Editing a minibinder against a PRORP pentacotripeptide-repeat region

The target is the pentacotripeptide-repeat region of a PRORP domain-containing protein from seed plants.

Target sequence: MEFYTTLVQGAMIGYTPDGMEIAQDTLQKMTARGWFLNPRIGSELLTAASGETFGGFTTANYIWDTLQSRGIVPMSSAVEAYYKGLKERDIPENDPRLSQVTRVVNNLQRRFASGRPM

Starting binder sequence: SLLKKLKKKLSKKTGKKILKKIDKKEKKLGFSKEDEEAFEERKKEIEKAINAGVPKEVILKLLEYFEETLPNIKEVEELKKEVFEEIEKDA

Here is the predicted structure of the unmutated complex.
């Protein structure tokens, strides 16, 4: 598990096409094998992938979808990084993904205002 | 271009030497069939990473997780030291 998460993180350094391809292929292999991303590791991967500025954002979207499908809530900093990266891509306001992510951000902000732990 | 130059990668010669050291460790220890399969998978993933230009610091860190397929932490540290020496020669 740690070997493959380290490979994904390392492959994304520099956001090169070859590196992002390895990250994507490794993530798909992990998913196919049923390997679980805990909230901490999932948050680290989501944050790293959300830094991509010139690609299709496919790796970040894949990590987000995988976390959502498993009911895993990322740390608020990772959600914010993903949200900011997603918004930078000029997605229509009525986009289903943008709407979903906005709701998650709003829910986290409400919990922070109440002082509840993450 | 410039961004590609900022990301340090291993030379092809050094990459081959690293893979030879990993293979030699496998043969020296004589793994069971299950352990050999797990070791070979990790070796293949490291080969892909080297060929794609993944940073050398990541290659060293990936070796830390060979402890699941090597007999003890000492064997992992010995392999890391040998790989680090090959990377240093690639100056």
């Amino acid at each position: 598990m740690e070997f493959y998460t380290t490979l994904v993180q390392g492959a994304m350094i520099g956001y090169t096409p070859d590196g992002m391809e390895i990250a994507q292929d490794t993530l798909q292999k992990m998913t196919a094998r049923g390997w679980f991303l805990n909230p901490r590791i999932g948050s680290e991967l989501l944050t790293a992938a959300s830094g991509e500025t010139f690609g299709g954002f496919t790796t970040a979207n894949y990590i987000w979808d995988t976390l959502q499908s498993r009911g895993i809530v990322p740390m608020s900093s990772a959600v914010e990084a993903y949200y900011k990266g997603l918004k930078e891509r000029d997605i229509p306001e009525n986009d289903p993904r943008l709407s979903q992510v906005t709701r998650v951000v709003n829910n986290l902000q409400r919990r922070f205002a109440s002082g509840r732990p993450m | 271009s410039l961004l590609k130059k900022l990301k340090k990668k291993l030379s092809k010669k050094t990459g081959k030497k690293i893979l030879k050291k990993i293979d030699k460790k496998e043969k020296k220890l004589g793994f069971s069939k299950e352990d050999e399969e797990a070791f070979e998978e990790r070796k293949k993933e490291i080969e892909k990473a080297i060929n794609a230009g993944v940073p050398k610091e990541v290659i060293l860190k990936l070796l830390e997780y060979f402890e699941e397929t090597l007999p003890n932490i000492k064997e992992v540290e010995e392999l890391k030291k040998e790989v680090f020496e090959e990377i240093e020669k690639d100056a």

All structures and effects on binding described here are computed predictions, not laboratory measurements.

Step 1 edits the starting binder, our first parent sequence. What do L62->F and Y65->F do together in its fourth helix? Result: the pair greatly underperforms in silico. In the parent, L62 rests against target F3, T6 and L7, and Y65 against target E2 and F3. The variant cannot be placed reliably on the target. A bulkier ring at 62 or the missing hydroxyl at 65 could be responsible.

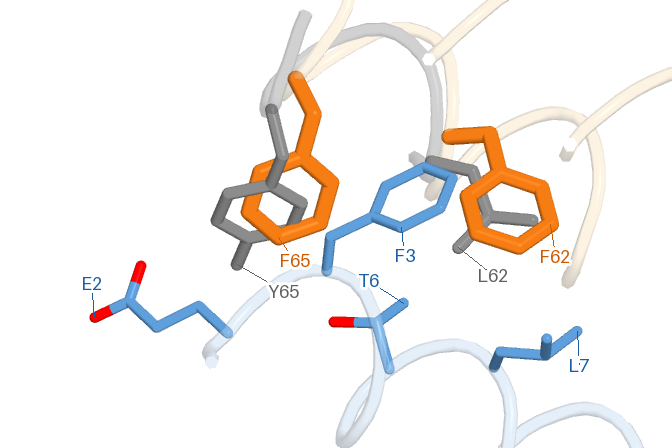
L62->F and Y65->F near target E2, F3, T6 and L7, with old side chains gray, new ones orange and target residues blue. Only one of the repeated predictions is pictured each time, with dashes for its possible hydrogen bonds; the text follows the consensus of the predictions, so the two can differ.

In step 2, what happens with L62->R alone? Result: it is predicted to weaken binding sharply. No dependable pose emerges. Leucine offers a compact, nonpolar surface to target F3, T6 and L7, a patch that probably has no way to accommodate arginine's length and charge.

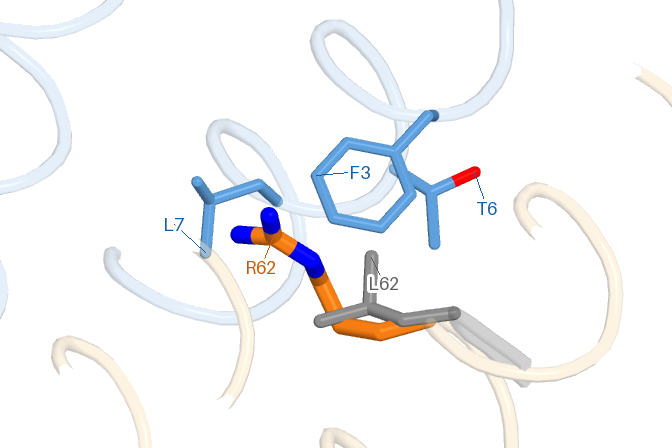
L62->R overlaid on the parent pose, beside target F3, T6 and L7.

Step 3 pairs V54->W, in the binder loop between the third and fourth helices, with V58->L in the fourth helix. How do they fare? Result: the predicted effect is negative. V54 lies against target G10 and A11, and V58 against G10, but the variant's placement is uncertain. Glycine and alanine let a partner come close, so larger side chains may hold the two proteins apart.

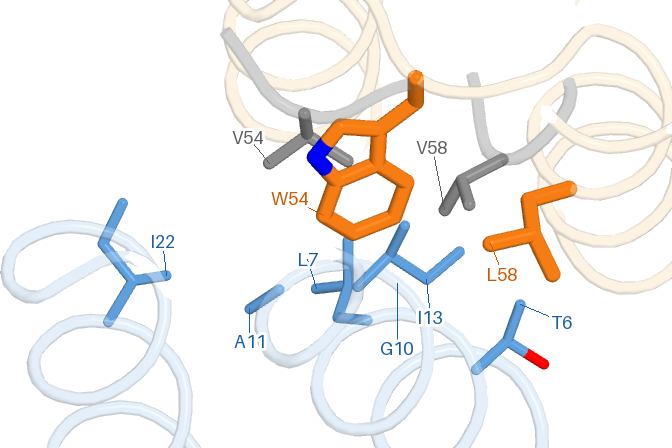
V54->W and V58->L near target G10, A11 and I13.

What does step 4 bring, with E45->R in the third helix and V54->S? Result: a large predicted loss of binding, with no trustworthy pose. Binder E45 touches target F3 and L7 and forms a salt bridge with target K29. Arginine would turn that attraction into repulsion, while serine would offer less nonpolar surface to target G10 and A11. Either could do harm.

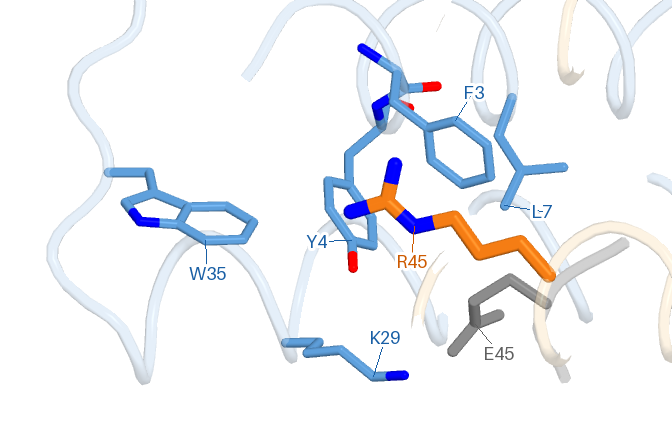
E45->R overlaid on the parent pose, near target F3, L7 and K29.

Step 5 combines K48->R in the third helix with T69->S in the fourth. Which way does it go? Result: the variant outperforms the parent sequence in silico. Binder K48 sits near the like charge of target K29. R48 is still near it, but also leans on target I22 and forms a salt bridge with D25. Neither residue at binder position 69 keeps a steady contact, although neighboring E68 now meets target E2 and hydrogen bonds to the backbone of M1 and E2. The gain could come from either edit, and both are carried forward.

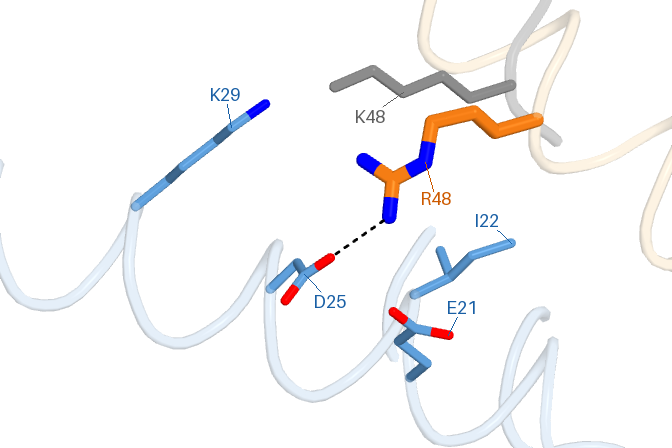
K48->R among target E21, I22, D25 and K29.

For step 6, what comes of shortening an acid with E45->D? Result: the edit is predicted to strengthen binding, and it joins the parent sequence. Aspartate keeps the contacts with target F3 and L7 and the salt bridge with K29. Binder E41 gains its own bridge to K29, and binder R48 no longer sits close to that lysine. The shorter acid seems to allow a better arrangement of charges.

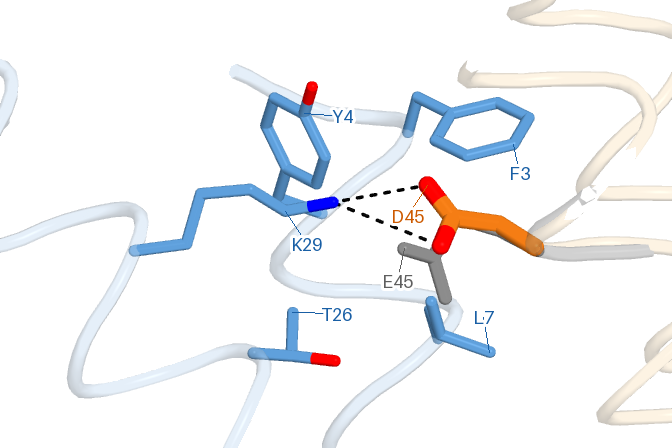
E45->D near target F3, Y4, L7 and K29.

What is the effect of Y65->D in step 7? Result: it underperforms in silico. The binder's tyrosine covers target E2, F3 and, in this parent, T6. Aspartate still touches F3 and hydrogen bonds to T6, and binder D45 gains a hydrogen bond to target Y4. But the ring is gone and a negative charge now lies beside target E2, which probably outweighs the new bonds.

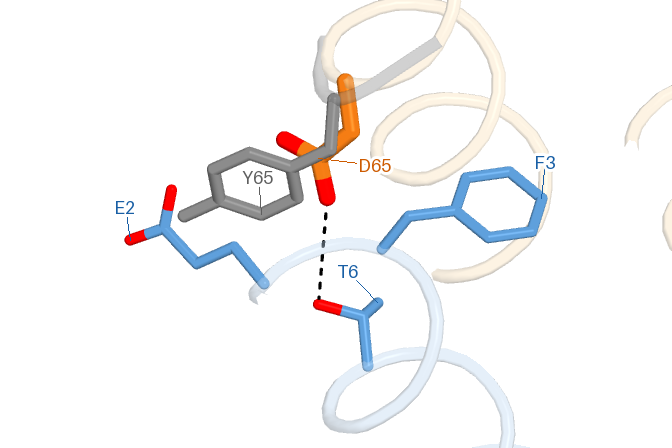
Y65->D beside target E2, F3 and T6.

Step 8 tries Y65->D together with P55->R in the loop. What follows? Result: the predicted effect is negative. Binder R55 touches target I13, as the proline does. D65 makes the same contacts as in step 7, including the close approach to target E2, and the bond from binder D45 to target Y4 returns. The arginine does not make up for the change at 65.

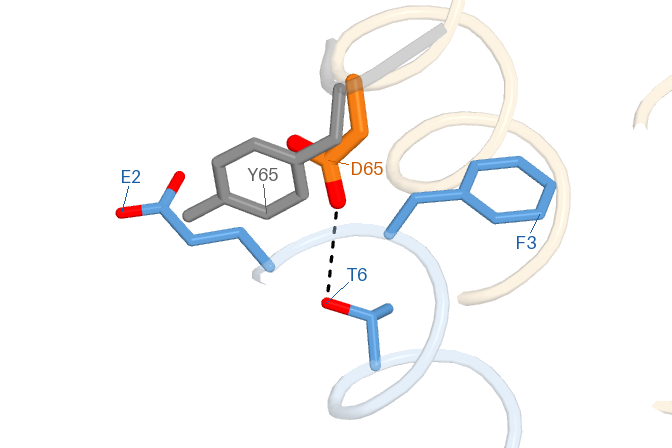
Y65->D, one of the two edits, with target E2, F3 and T6.

In step 9, how does the binder respond to E41->G in the third helix plus L62->E? Result: predicted binding falls steeply, and the complex has no reliable pose. Binder E41 hydrogen bonds to target Y4 and forms salt bridges with K29 and R33, none of which glycine can do. Glutamate at 62 would press a charge against target F3 and L7. Both are plausible causes.

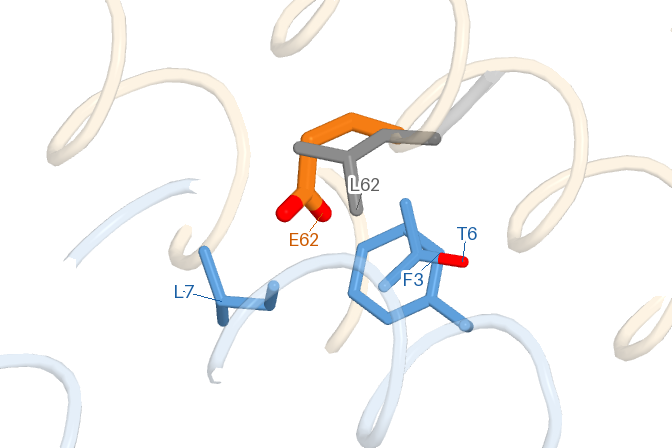
L62->E overlaid on the parent pose, facing target F3, T6 and L7.

Step 10 asks what P55->R does by itself. Result: it is predicted to weaken binding. Both side chains rest on target I13, so the contacts do not explain the loss. Proline restricts the backbone, and this version of the loop may depend on that stiffness.

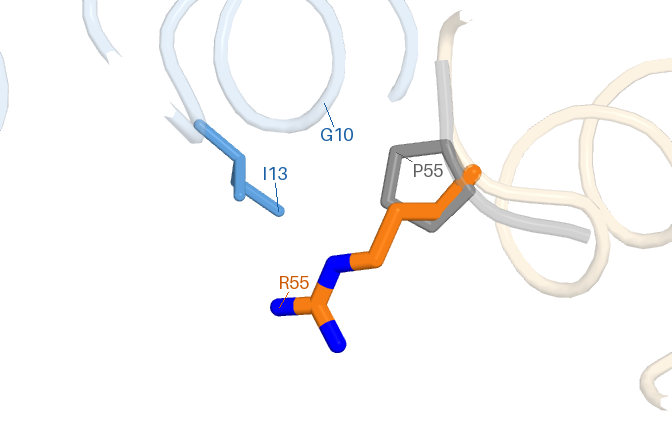
P55->R near target G10 and I13.

What if step 11 swaps two charges for neutral side chains, with E41->Q and R48->M? Result: the pair underperforms in silico. Binder Q41 only grazes target Y4, K29 and R33, losing glutamate's hydrogen bond and salt bridges. M48 keeps the contact with target I22 but cannot pair with D25. Binder D45 picks up a hydrogen bond to Y4, apparently too little compensation. The charges seem to matter, though their shares cannot be separated.

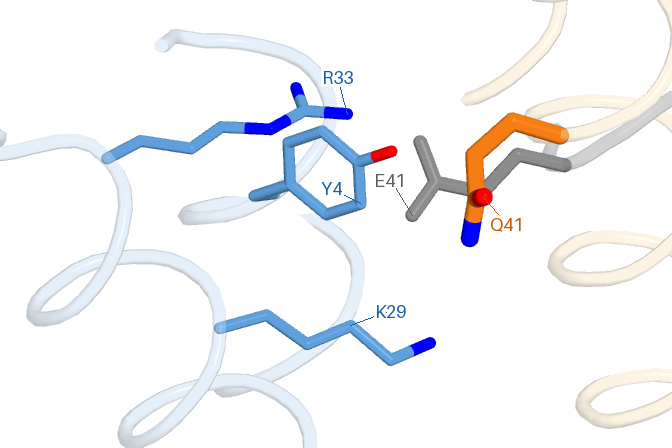
E41->Q with target Y4, K29 and R33.

How does L62->K fare in step 12? Result: the predicted effect is strongly negative. Leucine's fit against target F3, T6 and L7 gives way to an unresolved pose. Lysine has a hydrocarbon stem, but burying its charged tip here is likely to be costly.

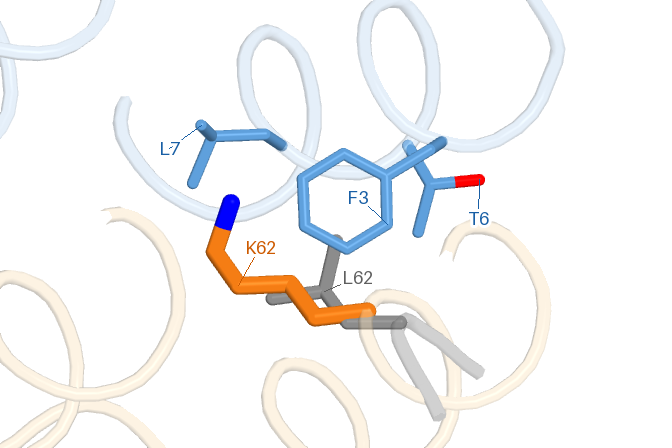
L62->K overlaid on the parent pose, next to target F3, T6 and L7.

Step 13 reverses a charge in the fourth helix. What does E68->K do? Result: it is predicted to weaken binding. Binder E68 touches target E2 and hydrogen bonds to the backbone of M1, E2 and F3, whereas K68 makes no lasting contact. The start of a helix exposes backbone NH groups, which an acid can cap and a lysine cannot.

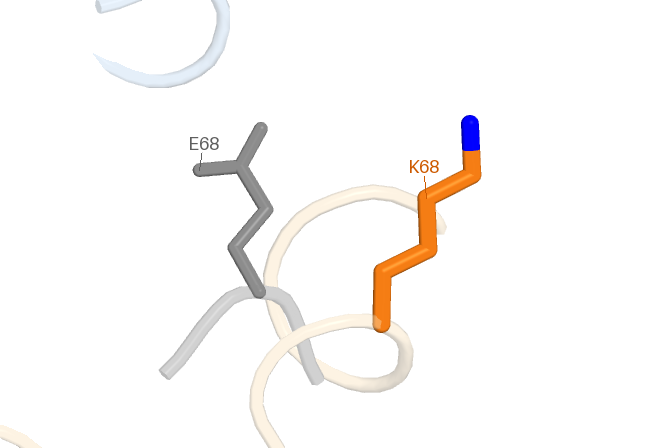
E68->K, with the earlier binder overlaid on the new pose and no target residue near enough to draw.

In step 14, what do V54->L and P55->R do together? Result: they outperform the parent sequence in silico, and both are kept. Binder V54 touches target G10 in the parent, while L54 reaches A11. R55 stays on target I13, and binder Y65 loses contact with target T6. Since P55->R alone is unfavorable on the same parent, leucine makes the difference, perhaps by filling the space over A11. Whether it needs the arginine beside it is untested.

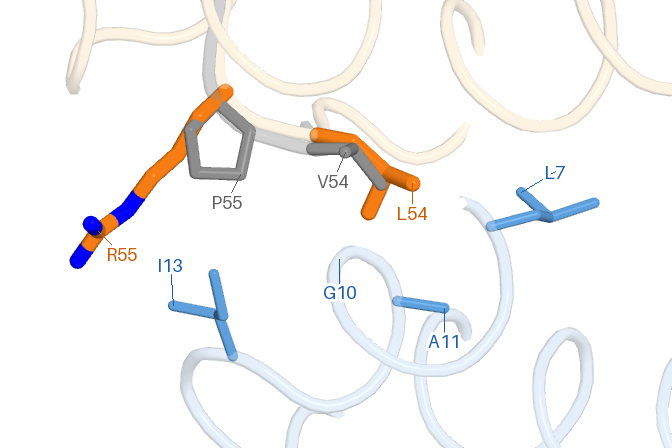
V54->L and P55->R near target L7, G10, A11 and I13.

What about R48->E with L62->R in step 15? Result: the variant underperforms by a wide margin in silico and finds no convincing pose. Binder R48 meets target I22 and pairs with D25, which a glutamate would repel. However, L62->R alone already disrupts the modelled fit at target F3, T6 and L7, so this step says little about position 48.

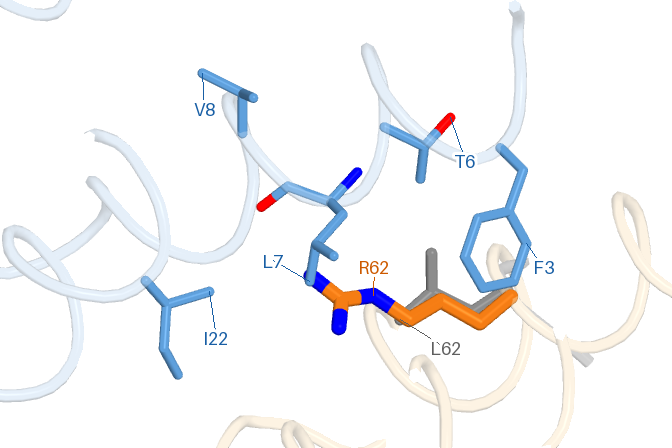
L62->R overlaid on the parent pose, with target F3, T6, L7, V8 and I22.

Step 16 tries an uncharged polar residue. What happens with L62->Q? Result: the predicted effect is again large and negative, and the binder's placement is uncertain. Glutamine is close to leucine in size, so charge and bulk are unlikely to be the whole story. The patch at target F3, T6 and L7 appears to need a nonpolar partner.

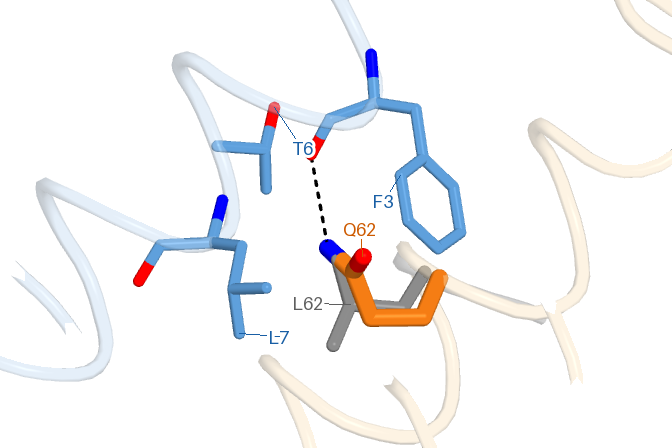
L62->Q facing target F3, T6 and L7.

Where does step 17 lead, with A49->L in the third helix and Y65->N? Result: the edits are predicted to weaken binding greatly. Binder A49 only brushes target L7 and I22, while L49 presses against both and A11. N65 still touches target E2 and F3. Elsewhere, binder D45 loses contact with target F3, and binder K61 with T6. The leucine may wedge the surfaces apart, or asparagine may be too small to replace the ring. Added contacts at one position do not ensure a better interface.

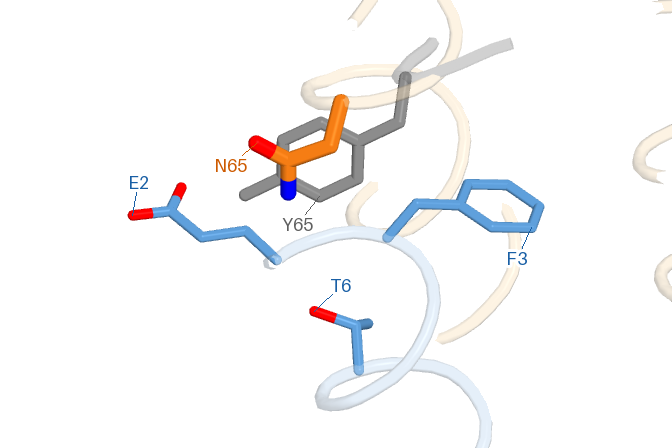
Y65->N beside target E2, F3 and T6.

In step 18, what comes of E41->T with L62->K? Result: a heavy predicted loss, with no credible pose. Threonine cannot reproduce binder E41's salt bridges to target K29 and R33. Yet lysine in place of the leucine facing target F3, T6 and L7 is very damaging alone, so the cost of T41 is unknown.

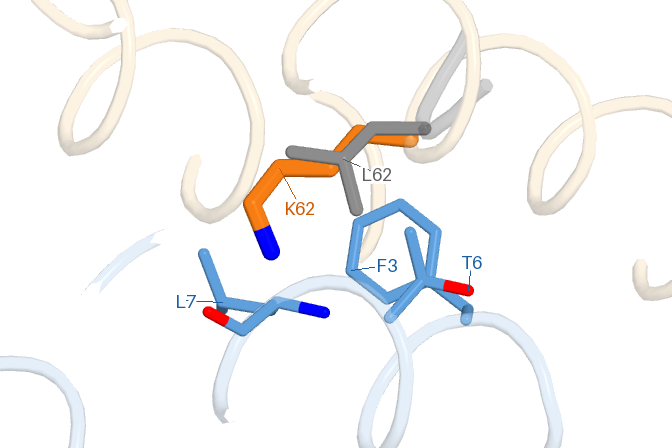
L62->K overlaid on the parent pose, near target F3, T6 and L7.

What does F66->L, in the fourth helix, do in step 19? Result: the predicted effect is positive, and the edit is kept. Binder F66 makes only glancing contact with target F3 in this parent, and L66 has no steady target contact. The contacts do not explain the gain, though a smaller side chain might let its neighbors settle more comfortably.

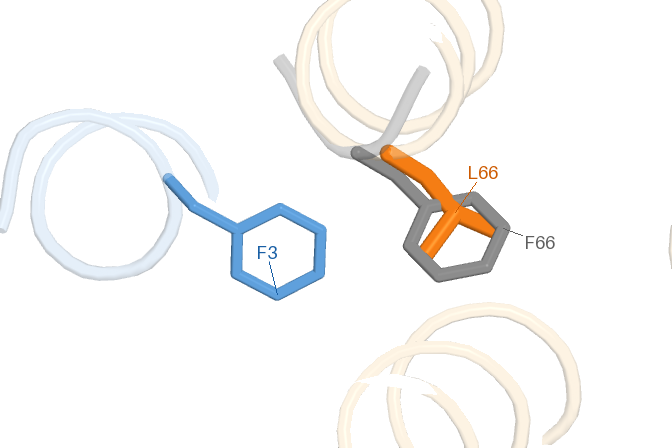
F66->L near target F3.

The best design overall carries E45->D, K48->R, V54->L, P55->R, F66->L and T69->S. It far outperforms the starting binder in silico, and its interface is predicted with confidence.

Final binder sequence: SLLKKLKKKLSKKTGKKILKKIDKKEKKLGFSKEDEEAFEERKKDIERAINAGLRKEVILKLLEYLEESLPNIKEVEELKKEVFEEIEKDA

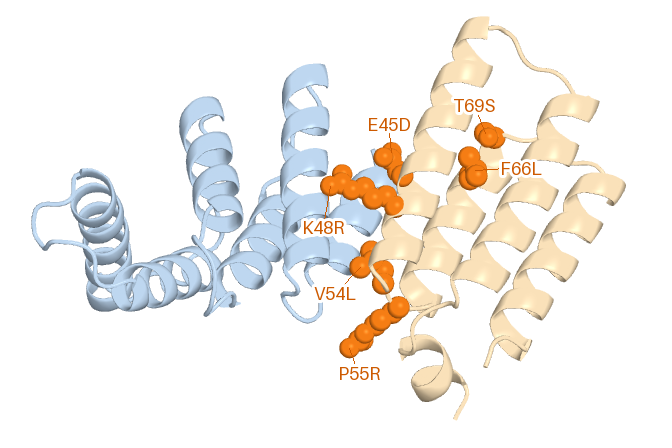
The final complex, with the target pale blue, the binder pale orange and the side chains that differ from the start as orange spheres.

What, then, does this target want from a binder? The predictions favor a nonpolar center over target F3, T6 and L7, built on binder L62 and flanked by R42, I46, K61 and the ring of Y65. They favor acids at binder positions 41 and 45 facing target K29 and R33, with the shorter aspartate at 45. Arginine at 48 suits target I22 and D25, and glutamate is preferred to lysine at 68, although E68 is not among the final model's contacts. Over target G10 and A11, moderately sized nonpolar residues do best, namely L54 and V58, with R55 beside target I13 favored only in the company of L54. At 66, leucine is preferred to phenylalanine.

Above all, the predictions argue against polar or charged residues at binder position 62. They also disfavor an acid at 65 beside target E2 and, on the evidence of paired edits, added bulk at 49 or 62, tryptophan at 54, and removing or reversing the charges at 41, 45 and 48.